# Mutating a minibinder against a VOC family protein

The target is a protein of the vicinal oxygen chelate (VOC) family from a Dehalococcoidia bacterium, and the sequence used here may be just one domain of it. Its binding site combines beta strands, a helix and nearby loops, with both charged and nonpolar side chains on offer.

Target sequence: MIHYENIHHIAFVAADLQRGMEEVGEVYGVDWTTPRHLELPVRDARGDRSLKLSVVYSQQGPLFLEVLQAVPESVWALTPGSHLHHIGVHVDDVEAEISRLEGLGQAIEAAGIGPGGRLNSWAYLQSSQALRVEIMDISGREATAQWARGEIA

Starting binder, 67 residues: MSKEEFKEYLDFYTDVVYEALKERGVKSTKEEVREYLLKLFDEGKLLPEELFFGAVEVDVEDFKKFQ

The predicted pose of the binder on its target:
Amino acid sequence: MIHYENIHHIAFVAADLQRGMEEVGEVYGVDWTTPRHLELPVRDARGDRSLKLSVVYSQQGPLFLEVLQAVPESVWALTPGSHLHHIGVHVDDVEAEISRLEGLGQAIEAAGIGPGGRLNSWAYLQSSQALRVEIMDISGREATAQWARGEIA
Amino acid sequence: MSKEEFKEYLDFYTDVVYEALKERGVKSTKEEVREYLLKLFDEGKLLPEELFFGAVEVDVEDFKKFQ
């Protein structure tokens, strides 16, 4: 279940990552991690595929900022008028939380996949009435925070 | 993550990295990629995204040095 103390980040999607980092960083007064360039197995409306993400987190927390390079034809596609994209929240059980949120009328936009096509650690859900939410398995919370603060590579 | 837990994902991530290298024009074999990922795990160099979010960073230059 979502709890406010487990909100990890507010995320932005930018047409150009470096410009997004500069613009968001100036507004909110944060410094960034070194960009990470990830291959991410994703299930969405287009099927199962690997997408390339480039991402930074603010070094400042406990509520982190995230900037992602836009990826066309995905959940990370640019939306005209705003960089604001989602909140990320850690939950104890991603599959159970998906079921709960779907029962409230939210819909999966994208999810992580792993071996055998199983759900792997995260999903994005959206409704017409709420900001997009990314739910993430809570087991990675400490490691992710350490990385954002520059305490691990 | 234990080495046993990591091995459950190893073939999957091997396939992801192998295809990413191929797309970038880097010649490899799945066995080379598998051994590379094991090396990174054993050295503690795998990042939180790779362990907790089902993502992998493909560092082409580091992989080429491993070959």

Every structure and outcome here is computed, and none comes from a binding measurement.

The binder begins with its first helix against target Glu39, Pro41, Lys52 and the stretch from Ile113 to Pro115. Its third helix meets target Ser121, Trp122, Met136, Ala143 and Thr144, and the following loop runs beside the target strand from Arg36 to Glu39. Each design is made from, and compared with, the best one so far, called the working design.

## Phe12His + Glu49Trp

What happens with histidine in the first helix and tryptophan in the third? The pair is predicted to strengthen binding, and both mutations enter the working design. His12 keeps the phenylalanine's packing against target Pro41, Gly114 and Pro115, while hydrogen bonding to the backbone of Ile113. Glu49 has no stable contact, whereas Trp49 lies against target Arg36, Leu38, Ala143, Thr144 and Trp147. A broad ring plausibly suits this largely nonpolar patch, but neither mutation can be credited alone.

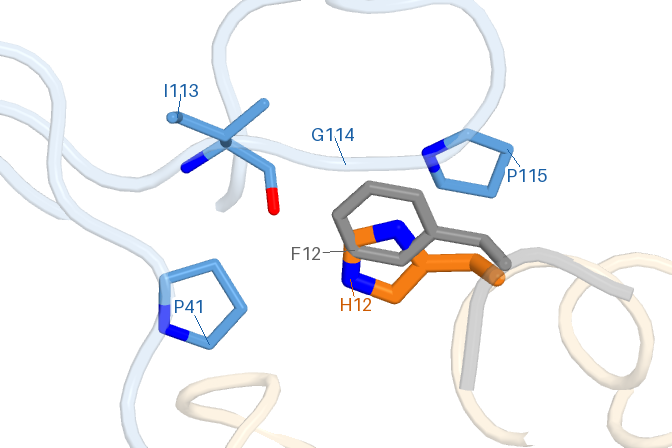
Phe12His beside target Pro41, Ile113, Gly114 and Pro115, with the old side chain gray, the new one orange and target residues blue. In every panel, a dashed line is a polar contact in that particular model; only those that persist from model to model count as bonds in the text.

## Glu57Asp

Does it matter if the loop's acidic side chain is one carbon shorter? Asp57 is predicted to weaken binding greatly, so glutamate stays. Both acids rest against target Arg36 and form a salt bridge with it. Farther away, binder Glu23 loses its bridge to target Lys52, and His12 leaves target Pro41. The shorter reach may pull the binder out of position, though the local contacts do not explain so large a loss.

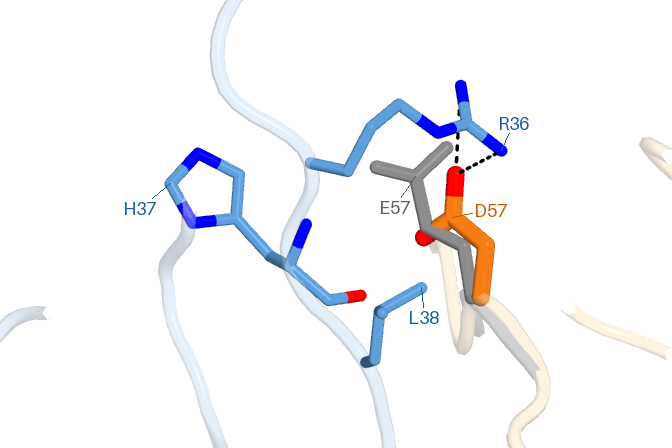
Glu57Asp with target Arg36, His37 and Leu38.

## Leu47Lys

How does lysine fare in place of this third-helix leucine? It is predicted to weaken binding and is not kept. Lys47 retains the contact with target Ala153 and also meets target Arg36, bringing positive charges together, which may be the cost. Binder His12 also moves its hydrogen bond from target Ile113 to Gly114, and Pro48 loses target Ile152.

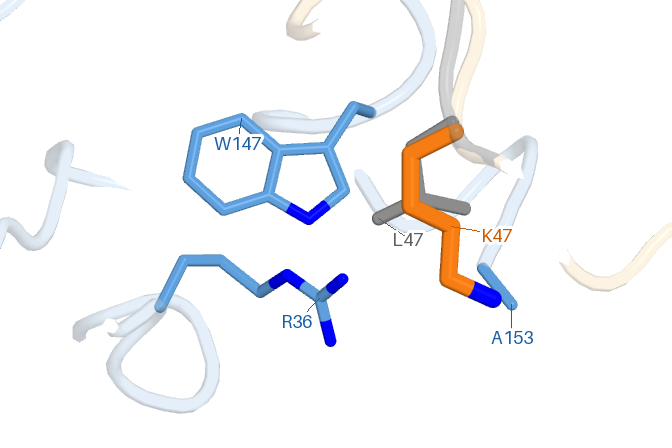
Leu47Lys near target Arg36, Trp147 and Ala153.

## Glu50Ile

What comes of trading a third-helix glutamate for isoleucine? The mutation is predicted to strengthen binding and joins the working design. Glu50 forms a salt bridge with target Arg36 and touches Leu38; Ile50 instead hydrogen bonds through its backbone to target Ser121. Binder Glu8 gains target Pro115 and Arg118, and Tyr13 gains target Pro41, while Trp49 leaves target Ala143 and Thr144. These scattered changes suggest that the benefit comes from reseating the binder more than from the isoleucine's own packing.

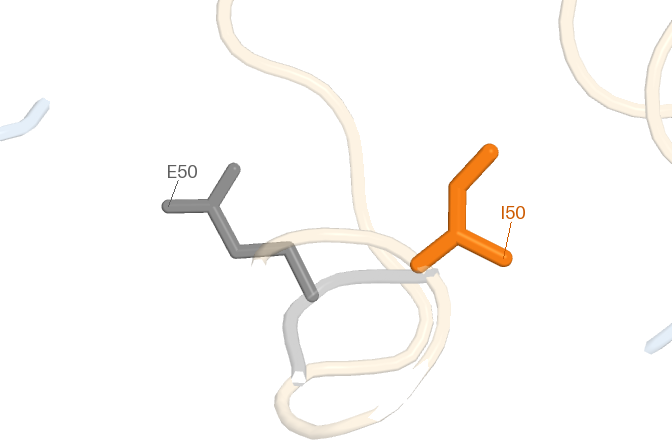
Glu50Ile, with the old binder laid onto the new pose and no target residue near enough to draw.

## Leu51His

What does a polar ring do at the next position along the helix? Predicted binding is essentially unchanged, and leucine remains. Leu51 only grazes target Ser121, Ser139 and Gly140, and His51 just brushes Ser139. With so little contact, there is probably little to gain or lose in this exchange.

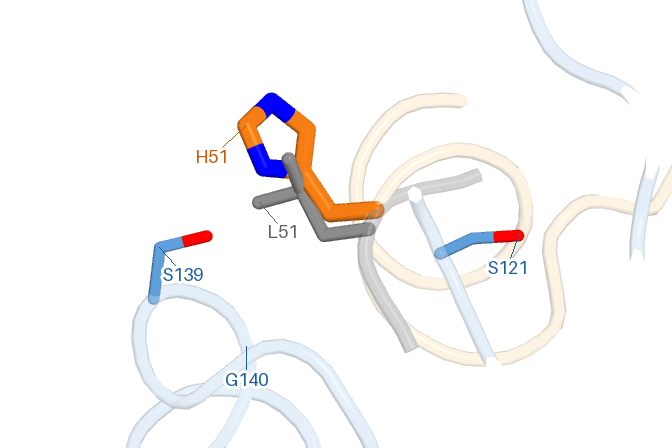
Leu51His beside target Ser121, Ser139 and Gly140.

## Arg24Asn + Glu57Lys

What if one charge is removed and another reversed? Together these mutations are predicted to weaken binding severely, and both are dropped. In the working design, Arg24 in the first helix pairs with target Glu39, while Glu57 pairs with target Arg36 and hydrogen bonds to the His37 backbone. The variant has no reliable modelled pose. Asparagine cannot form a salt bridge and lysine would face a like charge, so either could contribute.

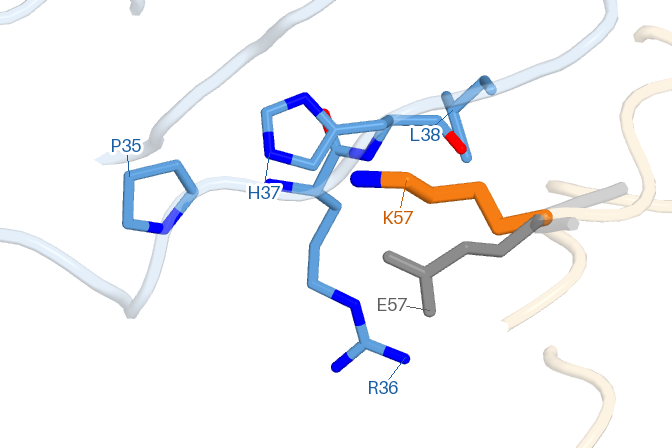
Glu57Lys laid onto the earlier design's pose, with target Pro35, Arg36, His37 and Leu38.

## Ala55Tyr

How does the loop take an aromatic ring in place of a methyl group? Tyr55 is predicted to weaken binding sharply, so alanine is retained. The tyrosine touches the same target residues, Leu38 and Leu40, but binder Trp49 loses target Arg36 and Leu38, and Pro48 loses target Ile152. The added bulk seems to push the third helix from its seat.

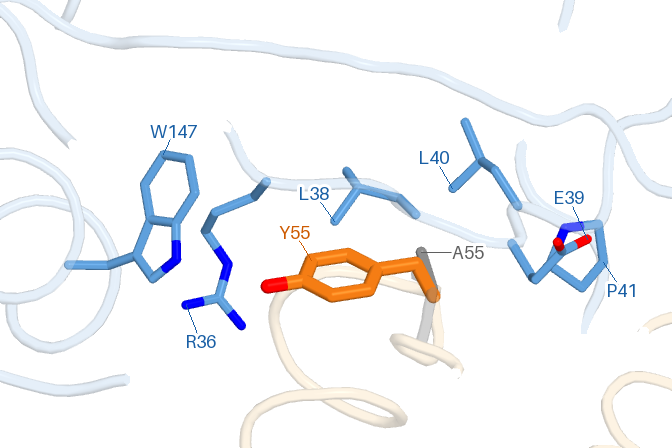
Ala55Tyr among target Arg36, Leu38, Glu39, Leu40, Pro41 and Trp147.

## Ala55Asp + Val56Met

What follows from changing adjacent loop residues to aspartate and methionine? The pair is predicted to weaken binding greatly and is set aside. Ala55 ordinarily sits against target Leu38 and Leu40, with Val56 bonded backbone to backbone with target Glu39. No dependable pose emerges for the variant. A charge against the leucines is a plausible cause, although methionine's share is unknown.

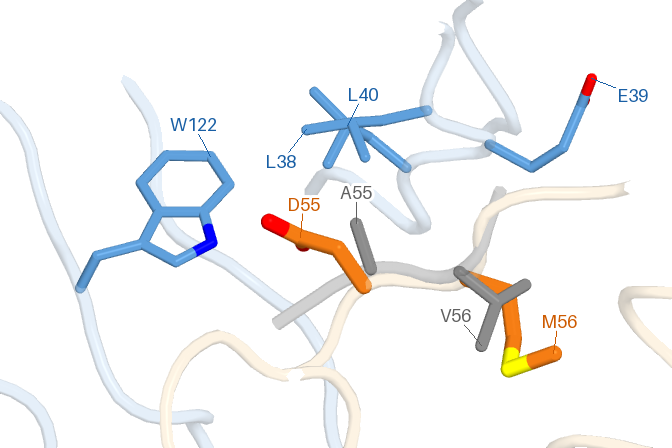
Ala55Asp + Val56Met with target Leu38, Glu39, Leu40 and Trp122.

## His12Glu

Can glutamate do the job of the first-helix histidine? This mutation is predicted to weaken binding by a wide margin, and histidine stays. His12 hydrogen bonds to the target's Ile113 backbone and lies against Gly114 and Pro115. Glu12 bonds to the target's Gly116 backbone instead and loses that packing, while binder Glu8 and Val16 come away from target Pro115 and Pro41. A flat ring apparently fits this loop better than a flexible acid.

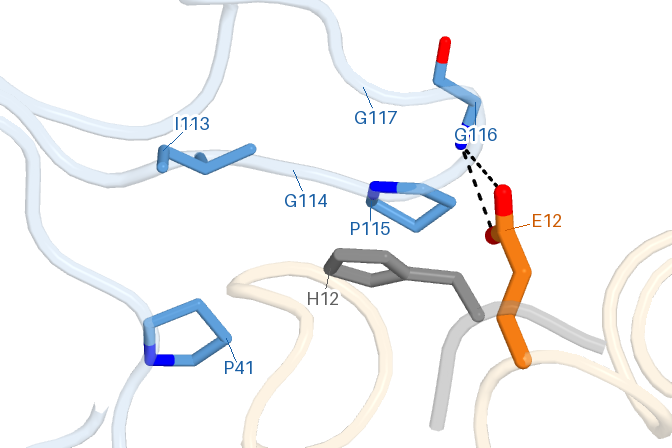
His12Glu near target Pro41 and the stretch from Ile113 to Gly117.

## Glu57Arg

What does reversing this loop charge do by itself? Arg57 is predicted to weaken binding drastically and is discarded. Glutamate's salt bridge to target Arg36 and its hydrogen bond to the His37 backbone give way to a complex that cannot be placed with confidence. Repulsion between the arginines is likely, but the aspartate result suggests that side-chain length matters here as well as charge.

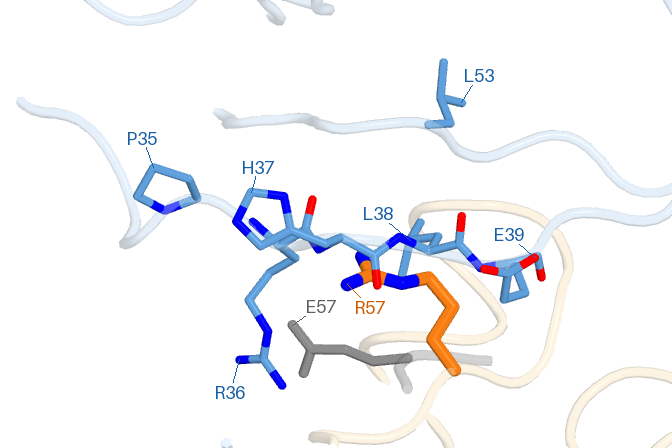
Glu57Arg laid onto the earlier design's pose, with target Pro35, Arg36, His37, Leu38, Glu39 and Leu53.

## Tyr9Gln + Ala55Lys

How do glutamine in the first helix and lysine in the loop fare together? They are predicted to weaken binding heavily, and neither is kept. Tyr9 normally lies against target Pro115, and Ala55 against target Leu38 and Leu40, but the variant's position is too uncertain to assign contacts. Losing the ring on the proline could hurt, as could forcing a long, charged side chain against the leucines.

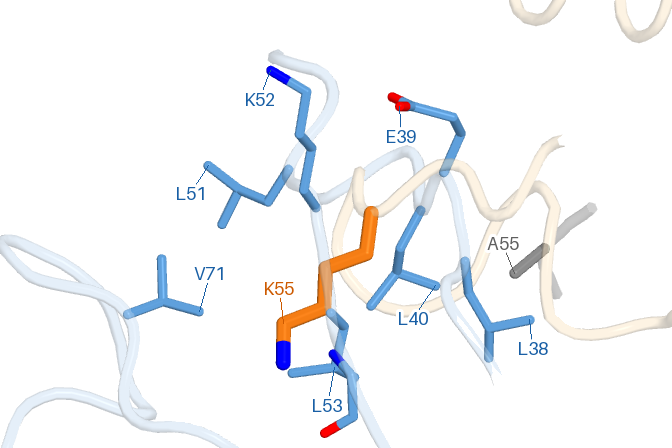
Ala55Lys laid onto the earlier design's pose, with nearby target residues including Leu38, Glu39 and Leu40.

## Glu57His + Val58Lys

What about histidine and lysine side by side in the loop? This design is predicted to weaken binding markedly, leaving the working design as it is. It replaces the acid that pairs with target Arg36 and the valine that touches target Glu39, and it yields no trustworthy pose. Lysine might be expected to suit Glu39, but any such benefit does not rescue the pair. The result fits a need for Glu57 without isolating it.

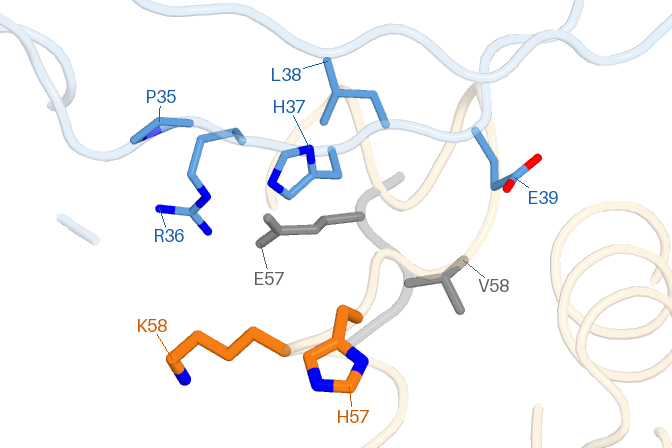
Glu57His + Val58Lys laid onto the earlier design's pose, with target Pro35 through Glu39.

## Arg24Lys + Ala55Ile

What happens when one mutation preserves charge and the other preserves nonpolar character? The combination is predicted to weaken binding greatly and is not adopted. Lys24 lacks arginine's salt bridge to target Glu39, yet stays near the positive target Lys52. Ile55 gives up alanine's packing on target Leu38 and Leu40 and takes over Val56's backbone bond to Glu39, while binder Glu57 ends up near that same acid. The loop appears to slip along the target strand, though the mutations' effects cannot be separated.

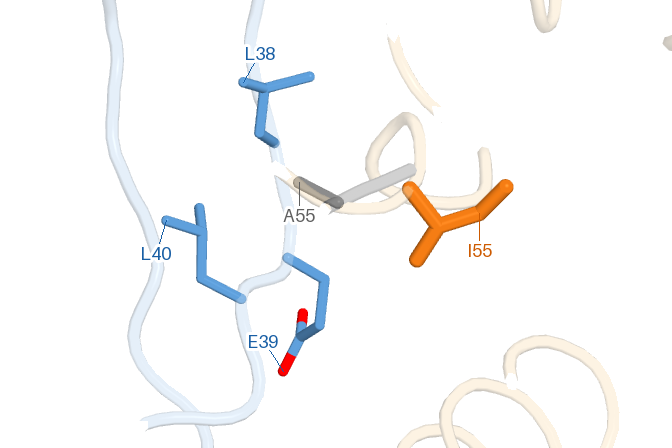
Ala55Ile beside target Leu38, Glu39 and Leu40.

## Phe52Met

How does a flexible side chain compare with this third-helix ring? Met52 is predicted to strengthen binding and becomes part of the working design. Phe52 contacts target His8, Tyr57, His90, Met136 and Thr144, whereas methionine settles against the target helix at Ala143, Thr144 and Trp147. Binder Trp49 also gains target Ile152, although Glu23 loses its bridge to target Lys52. Methionine may adapt better to the helix surface, so that fit counts for more than breadth of contact.

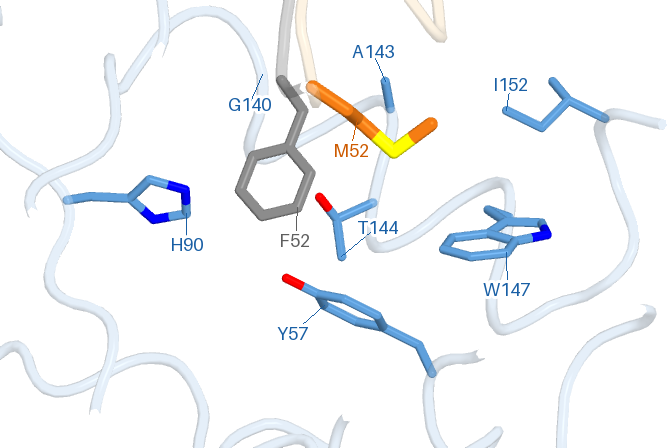
Phe52Met with target Tyr57, His90, Gly140, Ala143, Thr144, Trp147 and Ile152.

## Glu8Leu + Leu51Phe

What is the effect of leucine in the first helix and phenylalanine in the third? The pair is predicted to weaken binding, so both are left behind. Leu8 hardly reaches target Pro115, against which glutamate rests. Phe51 exchanges leucine's contact with target Ser139 for a backbone hydrogen bond to Ser121. Binder Glu23 regains target Lys52, but Trp49 loses target Ile152 and Met52 loses target Ala143. Looser packing may explain the decline, and either mutation could be responsible.

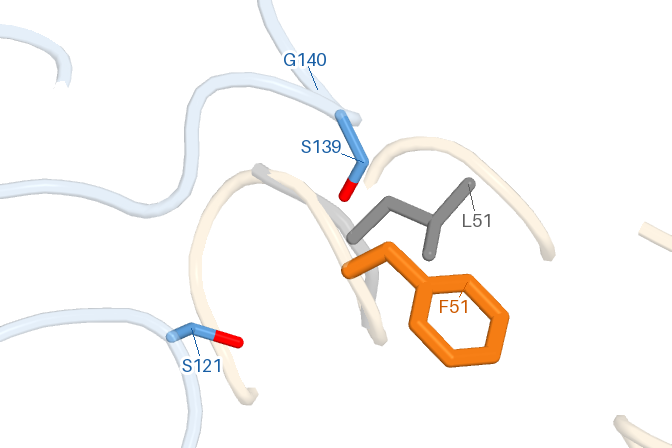
Leu51Phe near target Ser121, Ser139 and Gly140.

## Tyr13Arg

Can arginine stand in for this first-helix tyrosine? It is predicted to weaken binding severely, and tyrosine is retained. Tyr13 rests against target Pro41, while the arginine variant has no convincing pose. Aromatic rings pack well on proline, and a charged, flexible side chain probably offers a poor substitute.

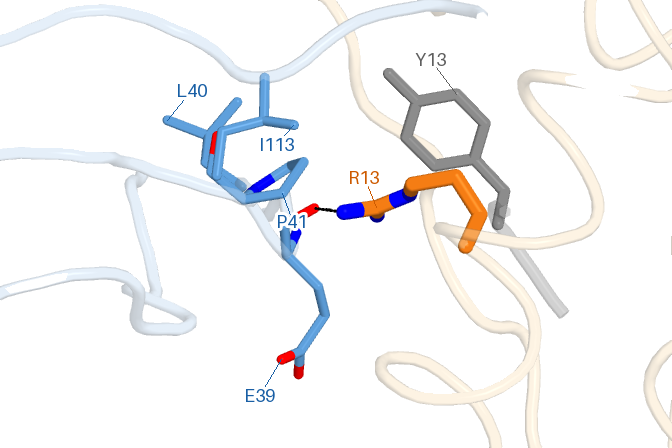
Tyr13Arg with target Glu39, Leu40, Pro41 and Ile113.

## Phe53Trp

What does a larger ring do at this third-helix position? Predicted binding stays about level, and the working design keeps phenylalanine. Both residues lie against target Leu38, Val55 and Trp147 and hydrogen bond through their backbone to target Trp122. Tryptophan also reaches target Tyr57, so the pocket seems to have room for it without rewarding the extra contact.

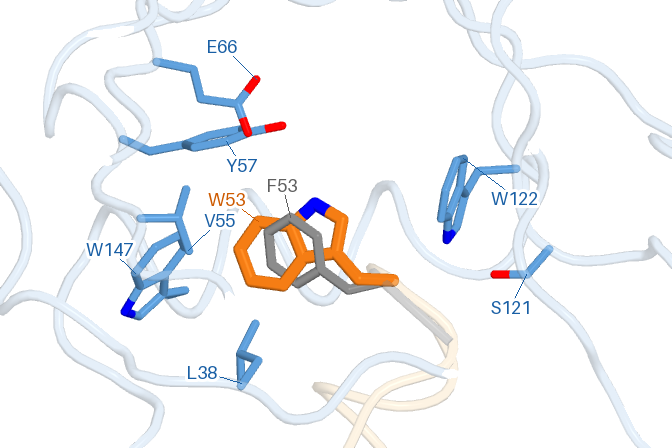
Phe53Trp among target Leu38, Val55, Tyr57, Glu66, Ser121, Trp122 and Trp147.

## Phe12His + Glu49Trp + Glu50Ile + Phe52Met

The best design overall carries these four mutations. Its modelled interface is confident, and it is predicted to bind far more strongly than the starting binder.

Final sequence: MSKEEFKEYLDHYTDVVYEALKERGVKSTKEEVREYLLKLFDEGKLLPWILMFGAVEVDVEDFKKFQ

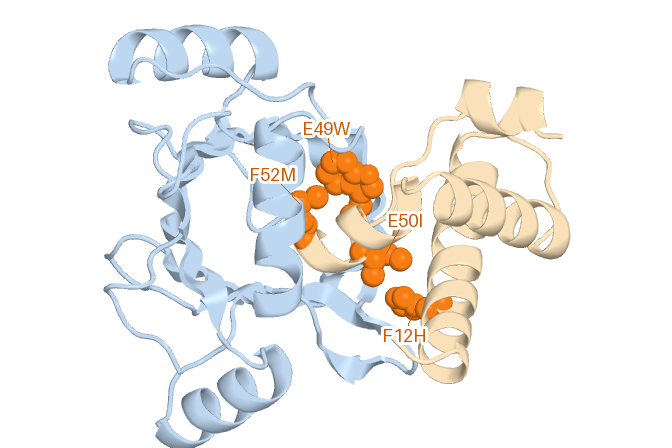
The whole final complex, with the target pale blue, the binder pale orange and the side chains that differ from the start as orange spheres.

## What does this target want from a binder?

The predictions favor nonpolar packing from the binder's third helix: Trp49 against target Arg36, Leu38, Trp147 and Ile152, Met52 against the target helix, and an aromatic residue at 53. Isoleucine is preferred to glutamate at 50, position 51 accepts leucine or histidine, and lysine at 47 is best avoided.

In the first helix, they favor rings near the target's prolines, with His12 at target Ile113 to Pro115 and Tyr13 on target Pro41. Tyr9 and the Arg24 bridge to target Glu39 also look worth keeping, though each is changed only alongside another mutation.

The binder's loop appears especially unforgiving. The predictions favor a small alanine at 55 against target Leu38 and Leu40, an undisturbed backbone bond from Val56 to target Glu39, and glutamate at 57 facing target Arg36. They argue against bulk, and probably charge, at 55, and against a shorter acid or a positive side chain at 57.